The target is an HK97 gp10 family phage protein from Thermus: MAKDWEAALAIPQNLVAVGNAAFRRLVDDVVRRAQENASLGRPGLIPRTGKLHKSITKGPYKQWTPGSYGEQRVYSDLIYARVHEYGATIRPKRGPYLVFRLWNFSDTDRPTGPWRRARQVVIPPRPFLGPAAKDATAHWPEYVRDALEYIGEYIGRQLP

The starting design is a 64-residue minibinder: MHFDGNGVTYTFEPDPEKLKKVIVKKFAAKNPEGYSEEERKKLKKEADELLDELIKEQEEKNKQ

Folding the sequences together gives this model.
């Protein structure tokens, strides 16, 4: 049983299957955590409409192989996603003041909150992607163990 | 990991030899017919230590 595992894992497809099962679970956890993070906080300079949460998706998958690397992007195409993650300092292009509306919690597509007037606006970062990736990595042991147990039992049943 | 405006790219590159060792030790640790209770505890501990090394290496590769 366990003594034949070295032989089974000398087959590159078996090792690749275990590694990539863990990698997929990890990236799915990044998505889940990013969605949670994107739902936190109050609206104001940036909306909390649920659109950011729903917009988080995965890019093209590149599986890992020994001697190379696996890769997958987690991202949002919403216009304000970058500002949400990194913050911004916004200055007027014309005239001395910015004039804008704050977002209310109930807003869906446009801000309907109070008008504001400012010489500049500093939007602090409220990152949702970075912390998700870091926290998912910290929980990686659980996903690797689960992948090893599931895939490894399947491979082990195939051994004489 | 690489940040690019509105996304993060996760890069996955575990050491294949360490990953093999983790798998072998984990399954040996679950085999009471081939290993004593003390041997299984030791194998589990060694597998967990190697897995922790893999995780730290992965974290280093994904630093900003």
């Amino acid at each position: 049983m366990a003594k034949d595992w070295e032989a089974a894992l000398a087959i590159p497809q078996n090792l690749v299957a275990v590694g990539n099962a863990a990698f997929r679970r990890l990236v799915d956890d990044v998505v889940r955590r990013a969605q949670e993070n994107a739902s936190l906080g109050r609206p104001g300079l940036i909306p909390r409409t649920g659109k950011l949460h729903k917009s988080i998706t995965k890019g093209p998958y590149k599986q890992w192989t020994p001697g190379s690397y696996g890769e997958q992007r987690v991202y949002s195409d919403l216009i304000y996603a970058r500002v949400h993650e990194y913050g911004a300092t916004i200055r007027p292009k014309r005239g001395p003041y910015l004039v804008f509306r704050l977002w209310n919690f109930s807003d869906t597509d446009r801000p309907t909150g109070p008008w504001r007037r400012a010489r500049q606006v500093v939007i602090p970062p409220r990152p949702f992607l970075g912390p998700a990736a870091k926290d998912a990595t910290a929980h990686w042991p659980e996903y690797v163990r689960d992948a090893l147990e599931y895939i490894g039992e399947y491979i082990g049943r195939q051994l004489p | 990991m690489h940040f690019d405006g509105n996304g993060v790219t996760y890069t996955f590159e575990p050491d294949p030899e360490k990953l093999k060792k983790v798998i072998v030790k984990k399954f040996a640790a679950k085999n009471p017919e081939g290993y004593s209770e003390e041997e299984r505890k030791k194998l589990k501990k060694e597998a967990d230590e190697l897995l922790d090394e893999l995780i730290k290496e992965q974290e280093e590769k994904n630093k900003q």

The site combines a strand edge with a largely hydrophobic helical surface. The binder's strand pairs with the backbone of target G70, Q72 and V74, placing binder Y10 and F12 against the helices. The binder's first helix lies across target W5, L9, L15 and L148, and its second covers W140, P141 and V144.

All structures and effects described here are computed, and none has been measured in the laboratory. Each variant swaps binder residues in the baseline, the best design so far.

## Variant 1: Y10F

Y10F is predicted to bind about as well as the start. Removing the hydroxyl costs a hydrogen bond to target T137, but the ring adds F23, V30 and A133 to its contact with L26. The effects may cancel, and the baseline stays.

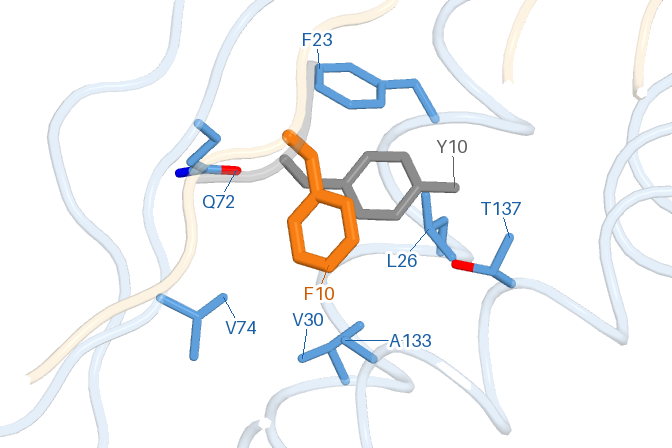
Y10F among target F23, L26, V30 and T137, with the old side chain gray, the new one orange and target residues blue. Only one of the repeated predictions is pictured each time, with dashes for its possible hydrogen bonds; the text follows the consensus of the predictions, so the two can differ.

## Variant 2: Y10F, L19F, K26Y

Combining Y10F with L19F and K26Y gives better predicted binding, and all three carry forward. F19 keeps the leucine's partners, target L15 and W64, and also reaches V18, G19 and V144. Y26 removes a positive charge beside target R145 and lays a ring along V144, R145 and L148. Since Y10F alone changes little, the gain probably involves one or both of the other swaps.

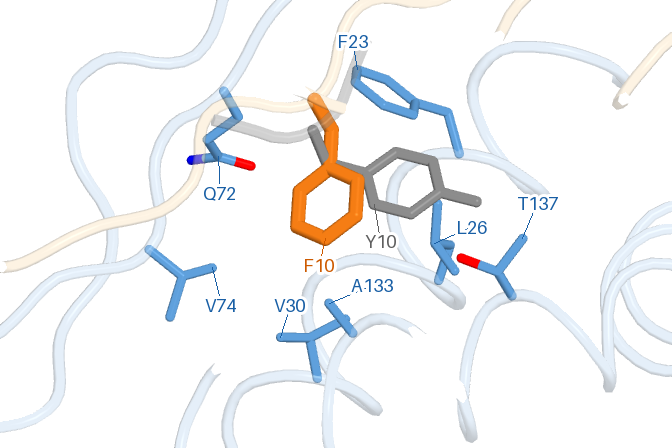
Y10F beside target F23, L26, V30 and A133.

## Variant 3: G7V, Y26D

With G7V and Y26D, the design is predicted to bind worse. V7 gains contact with target R73 and Y75, although binder D4 and N6 lose their polar links to R73, with D4 turning to target R82. The short D26 only grazes target R145 and L148, so an opposite charge may be a poor substitute for the ring.

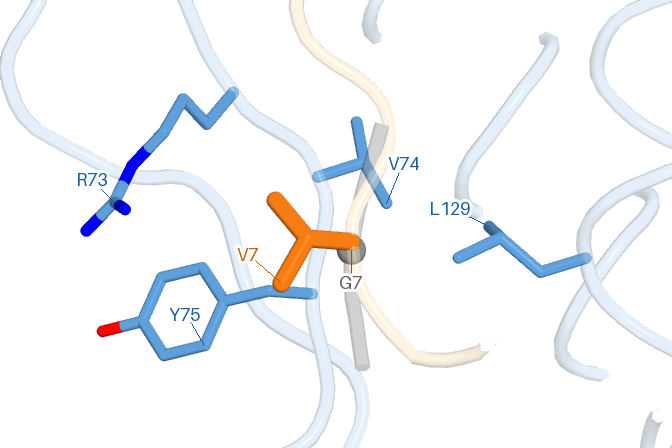
G7V beside target R73, V74 and Y75.

## Variant 4: T9Y, F12I, Y26Q

T9Y, F12I and Y26Q together are predicted to bind far worse. Y9 extends to target R73, but I12 no longer reaches G19 or W64, and Q26 hardly meets R145 and L148. Losing both aromatic rings from the helical surface is a plausible cause.

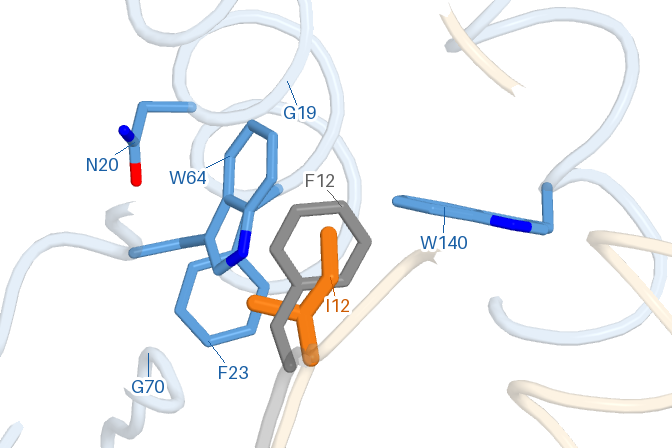
F12I among target G19, F23, W64 and W140.

## Variant 5: Y26Q

Y26Q alone is predicted to bind worse. Glutamine retains target L148 but gives up V144 and R145, suggesting that the tyrosine's broad face matters. The drop is smaller than in variant 4, so T9Y, F12I or both probably add to the damage there.

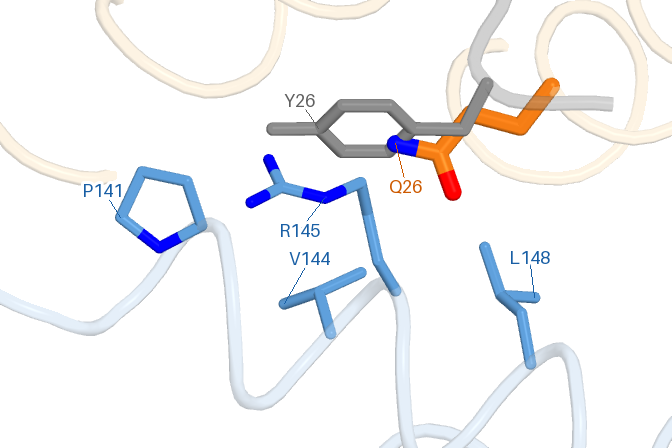
Y26Q beside target V144, R145 and L148.

## Variant 6: A28N

A28N is predicted to bind better and joins the baseline. Neither alanine nor asparagine at this position in the first helix makes lasting contact with the target, so the contacts do not explain the gain.

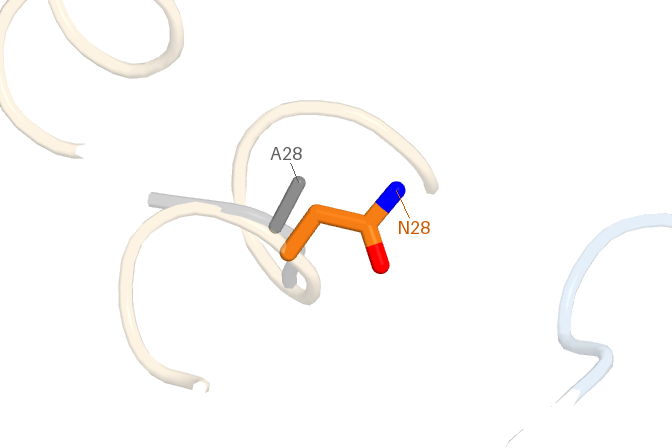
A28N, with no target residue near enough to draw.

## Variant 7: E13D, F19L, K20L

Predicted binding is worse with E13D, F19L and K20L. D13 still rests against target Y69, but L19 loses G19, and L20 gives up the lysine's hydrogen bond to the backbone of target E6. Either loss along the first helix could contribute.

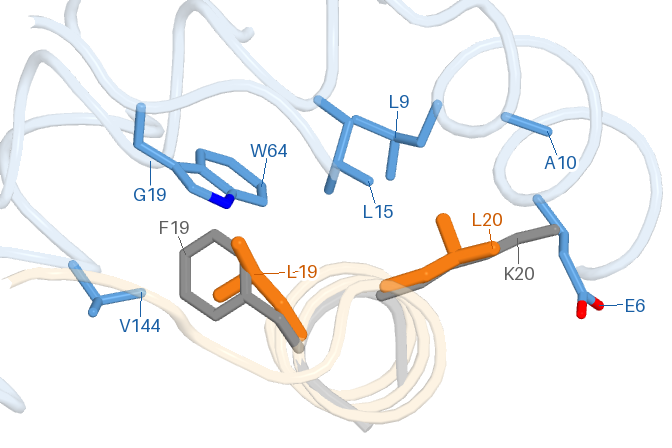
F19L and K20L near target E6, L9, L15, G19 and W64.

## Variant 8: G34N, D52M

The pair G34N and D52M is predicted to bind better, and both are kept. N34, in a loop, just brushes target A2. On the second helix, M52 settles against target P141, whereas aspartate had no steady partner. That added hydrophobic contact is the likelier explanation, though this variant cannot separate the swaps.

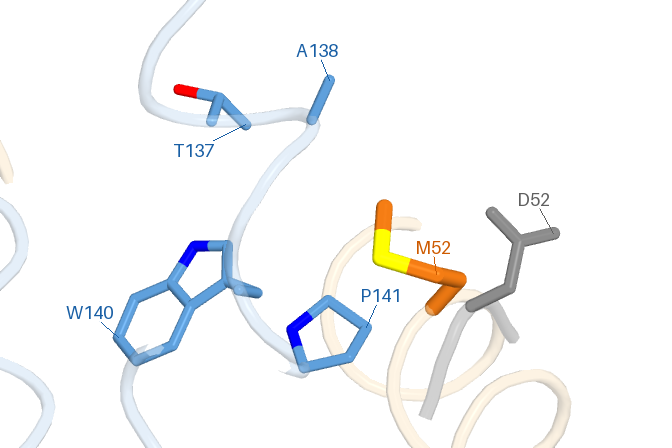
D52M near target W140 and P141.

## Variant 9: G5D, F19Q

G5D with F19Q is predicted to bind far worse. D5 gains a salt bridge to target R82, while Q19 keeps L15 and W64 but loses V18 and G19. A polar amide in this hydrophobic patch may cost more than the salt bridge returns.

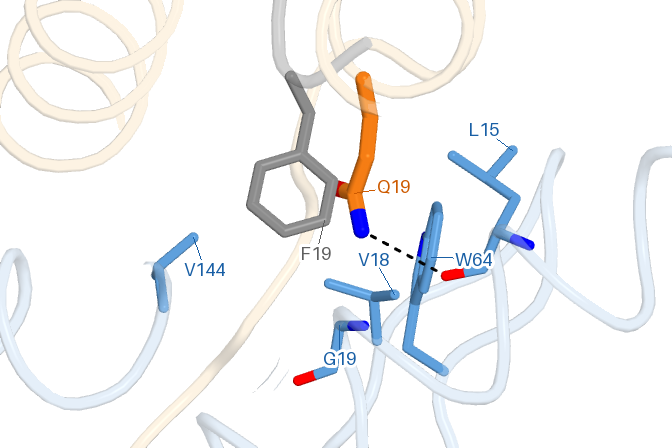
F19Q among target L15, V18, G19 and W64.

## Variant 10: E33I

E33I leaves predicted binding about the same and is not kept. Both side chains merely skim target M1, so this loop position seems to contribute little.

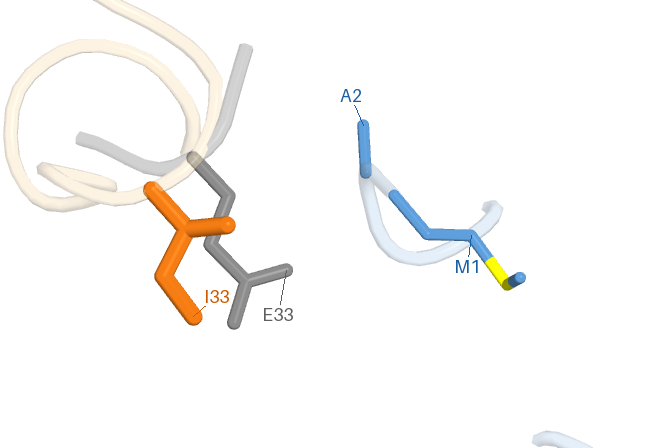
E33I near target M1 and A2.

## Variant 11: T9H

T9H is predicted to bind much like the baseline, which stands. Histidine preserves the strand's contact with target E71 and adds a hydrogen bond to it. Such a bond may gain little where water competes for the same groups.

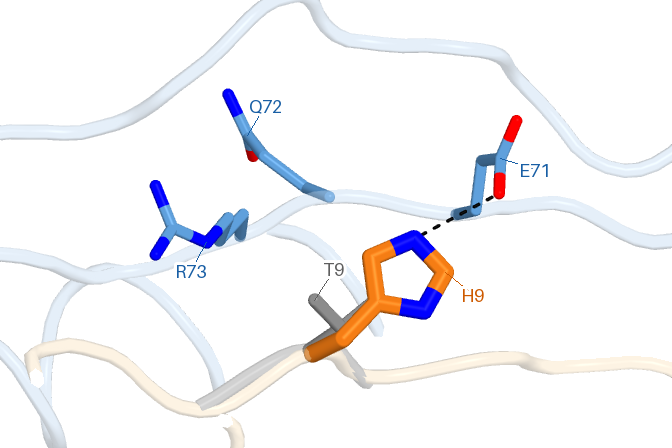
T9H beside target E71, Q72 and R73.

## Variant 12: F10L, M52D

With F10L and M52D, predicted binding is far worse. L10 still meets target F23 and V30, trading L26 and A133 for V27. Restoring D52 removes the methionine's contact with target P141, and binder D48 loses that partner too. Either swap could be responsible.

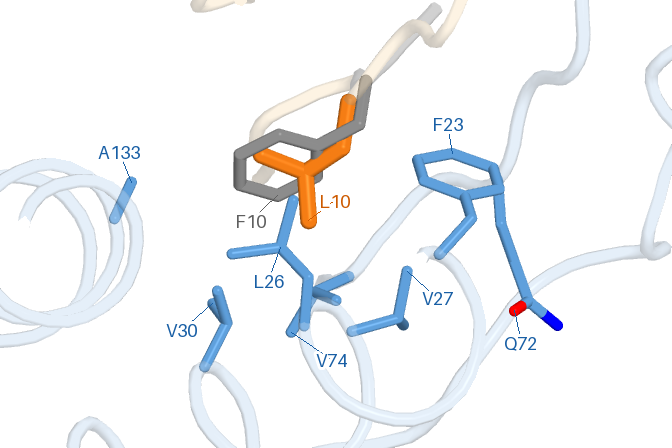
F10L among target F23, L26, V27 and V30.

## Variant 13: T9Y, F10N

T9Y plus F10N is predicted to bind about equally well, and neither is adopted. N10 gives up the ring's hydrophobic contacts but adds a hydrogen bond to the backbone of target Q72, while Y9 spans E71 and R73. These gains may compensate, or position 10 may simply be tolerant.

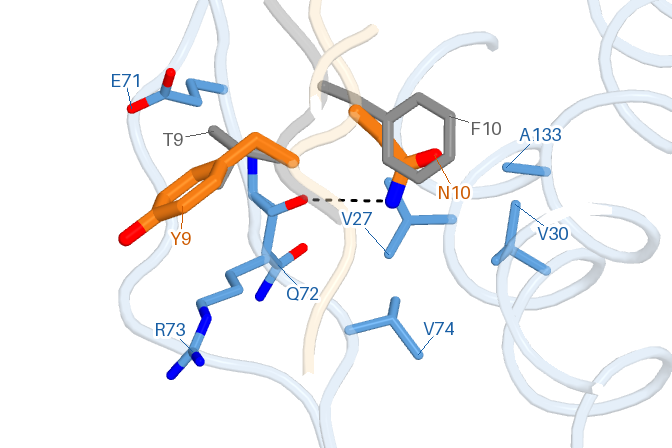
F10N and T9Y beside target V30, E71, Q72 and R73.

## Variant 14: F12R

On its own, F12R is predicted to bind worse. Arginine maintains the backbone pairing with target G70 and contact with F23 and W140, but loses G19 and W64. A flexible, charged chain apparently fills this aromatic pocket less well.

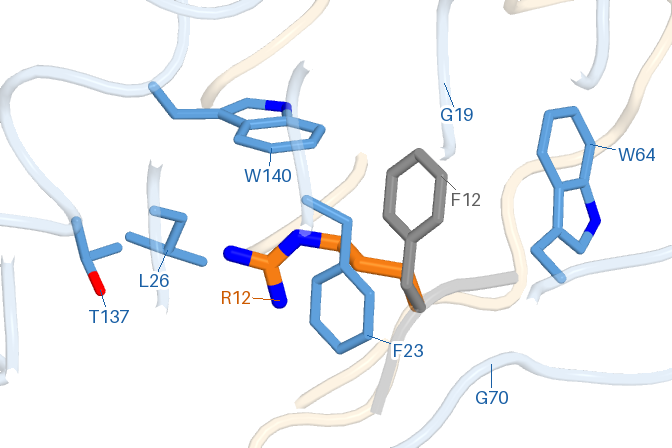
F12R among target G19, F23, W64 and W140.

## Variant 15: F10L

F10L alone makes little difference to predicted binding, so F10 stays. Leucine again sits against target F23, V27 and V30, which seems sufficient. This points to M52D as the source of the large loss in variant 12, at least when L10 accompanies it.

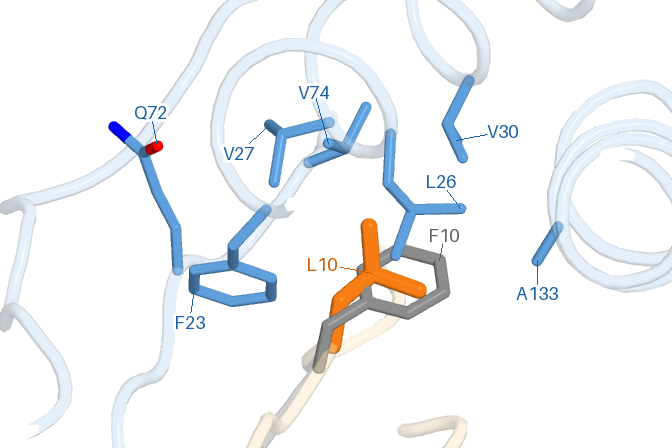
F10L beside target F23, V27, V30 and A133.

## Variant 16: F3Y, I23R, L51V

The design carrying F3Y, I23R and L51V is predicted to bind far worse. Y3 loses target A133, and the shorter V51 loses W140 and P141. R23 hydrogen-bonds to the backbone of target L9 but leaves V18 and brings charge among leucines. Hydrophobic contact thins at every swapped position, so none can be singled out.

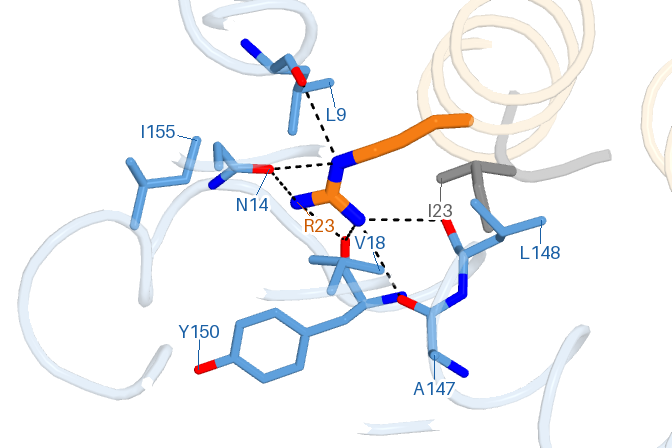
I23R near target L9, V18 and L148.

## Variant 17: M1Q, F12Y, P14I

M1Q, F12Y and P14I make predicted binding worse. Q1 exchanges contact with target A133 and K134 for a hydrogen bond to T137, and I14 largely loses the proline's hold on W64. Y12 keeps the phenylalanine's partners, so the contacts point toward the loop swaps, without clearing the added hydroxyl.

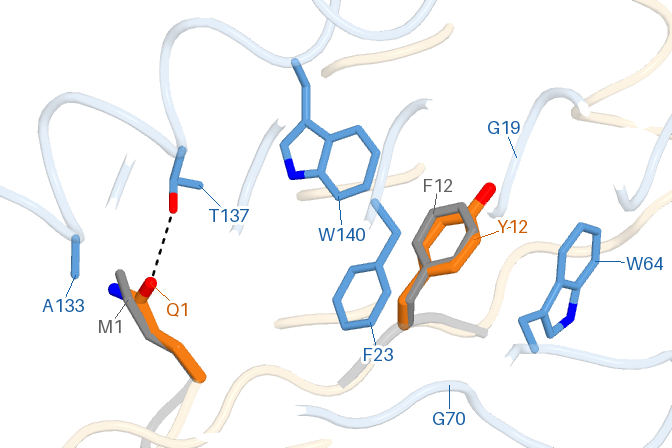
F12Y and M1Q near target F23, W64, A133, T137 and W140.

## Variant 18: V8A, Y26I, F27Y

Together, V8A, Y26I and F27Y are predicted to bind worse. A8 preserves the backbone pairing with target V74 and touches L129, but I26 loses V144 and Y27 loses G152. A poorer fit of the first helix is one plausible reading.

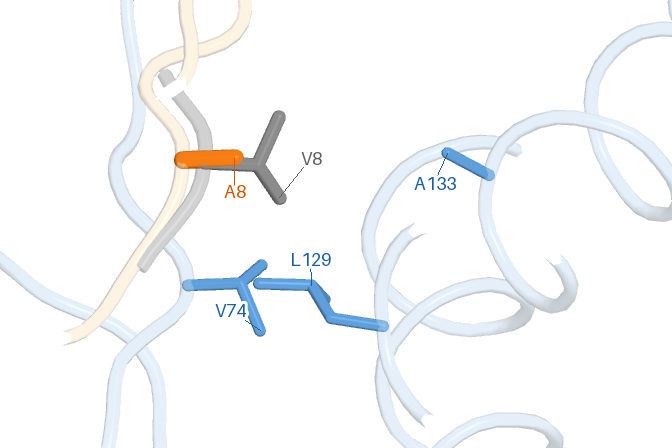
V8A beside target V74, L129 and A133.

## What this target wants

The best design is variant 8, which carries Y10F, L19F, K26Y, A28N, G34N and D52M and is predicted to bind far better than the start: MHFDGNGVTFTFEPDPEKFKKVIVKYFNAKNPENYSEEERKKLKKEADELLMELIKEQEEKNKQ

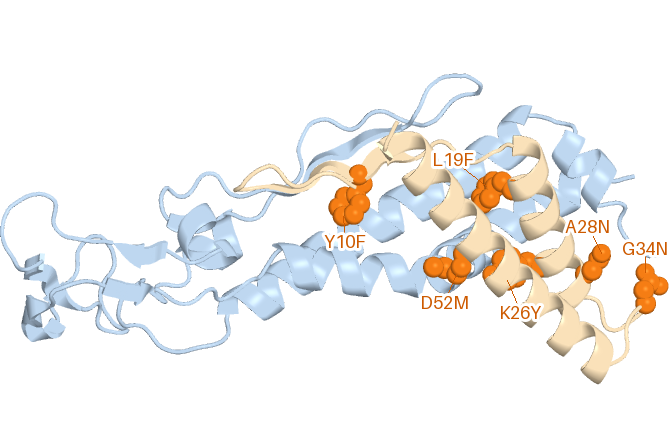
The final complex, with the target pale blue, the binder pale orange and side chains that differ from the start as orange spheres.

The predictions favor a strand paired along target G70 to S76, backed by broad hydrophobic contact. On the binder, they prefer phenylalanine at 12, among target F23, W64 and W140, and tyrosine at 26, across V144, R145 and L148. Single swaps support both. Combined swaps suggest phenylalanine at 19 against target L15 and W64, methionine at 52 over P141, and keeping the aliphatic binder residues I23 and L51. Asparagine at 28 is favored for no evident reason, while binder positions 9, 10 and 33 tolerate some change.

The predictions argue against replacing the rings at binder positions 12, 19 and 26 with smaller or charged side chains, and in most variants a new hydrogen bond or salt bridge fails to make up for lost hydrophobic contact.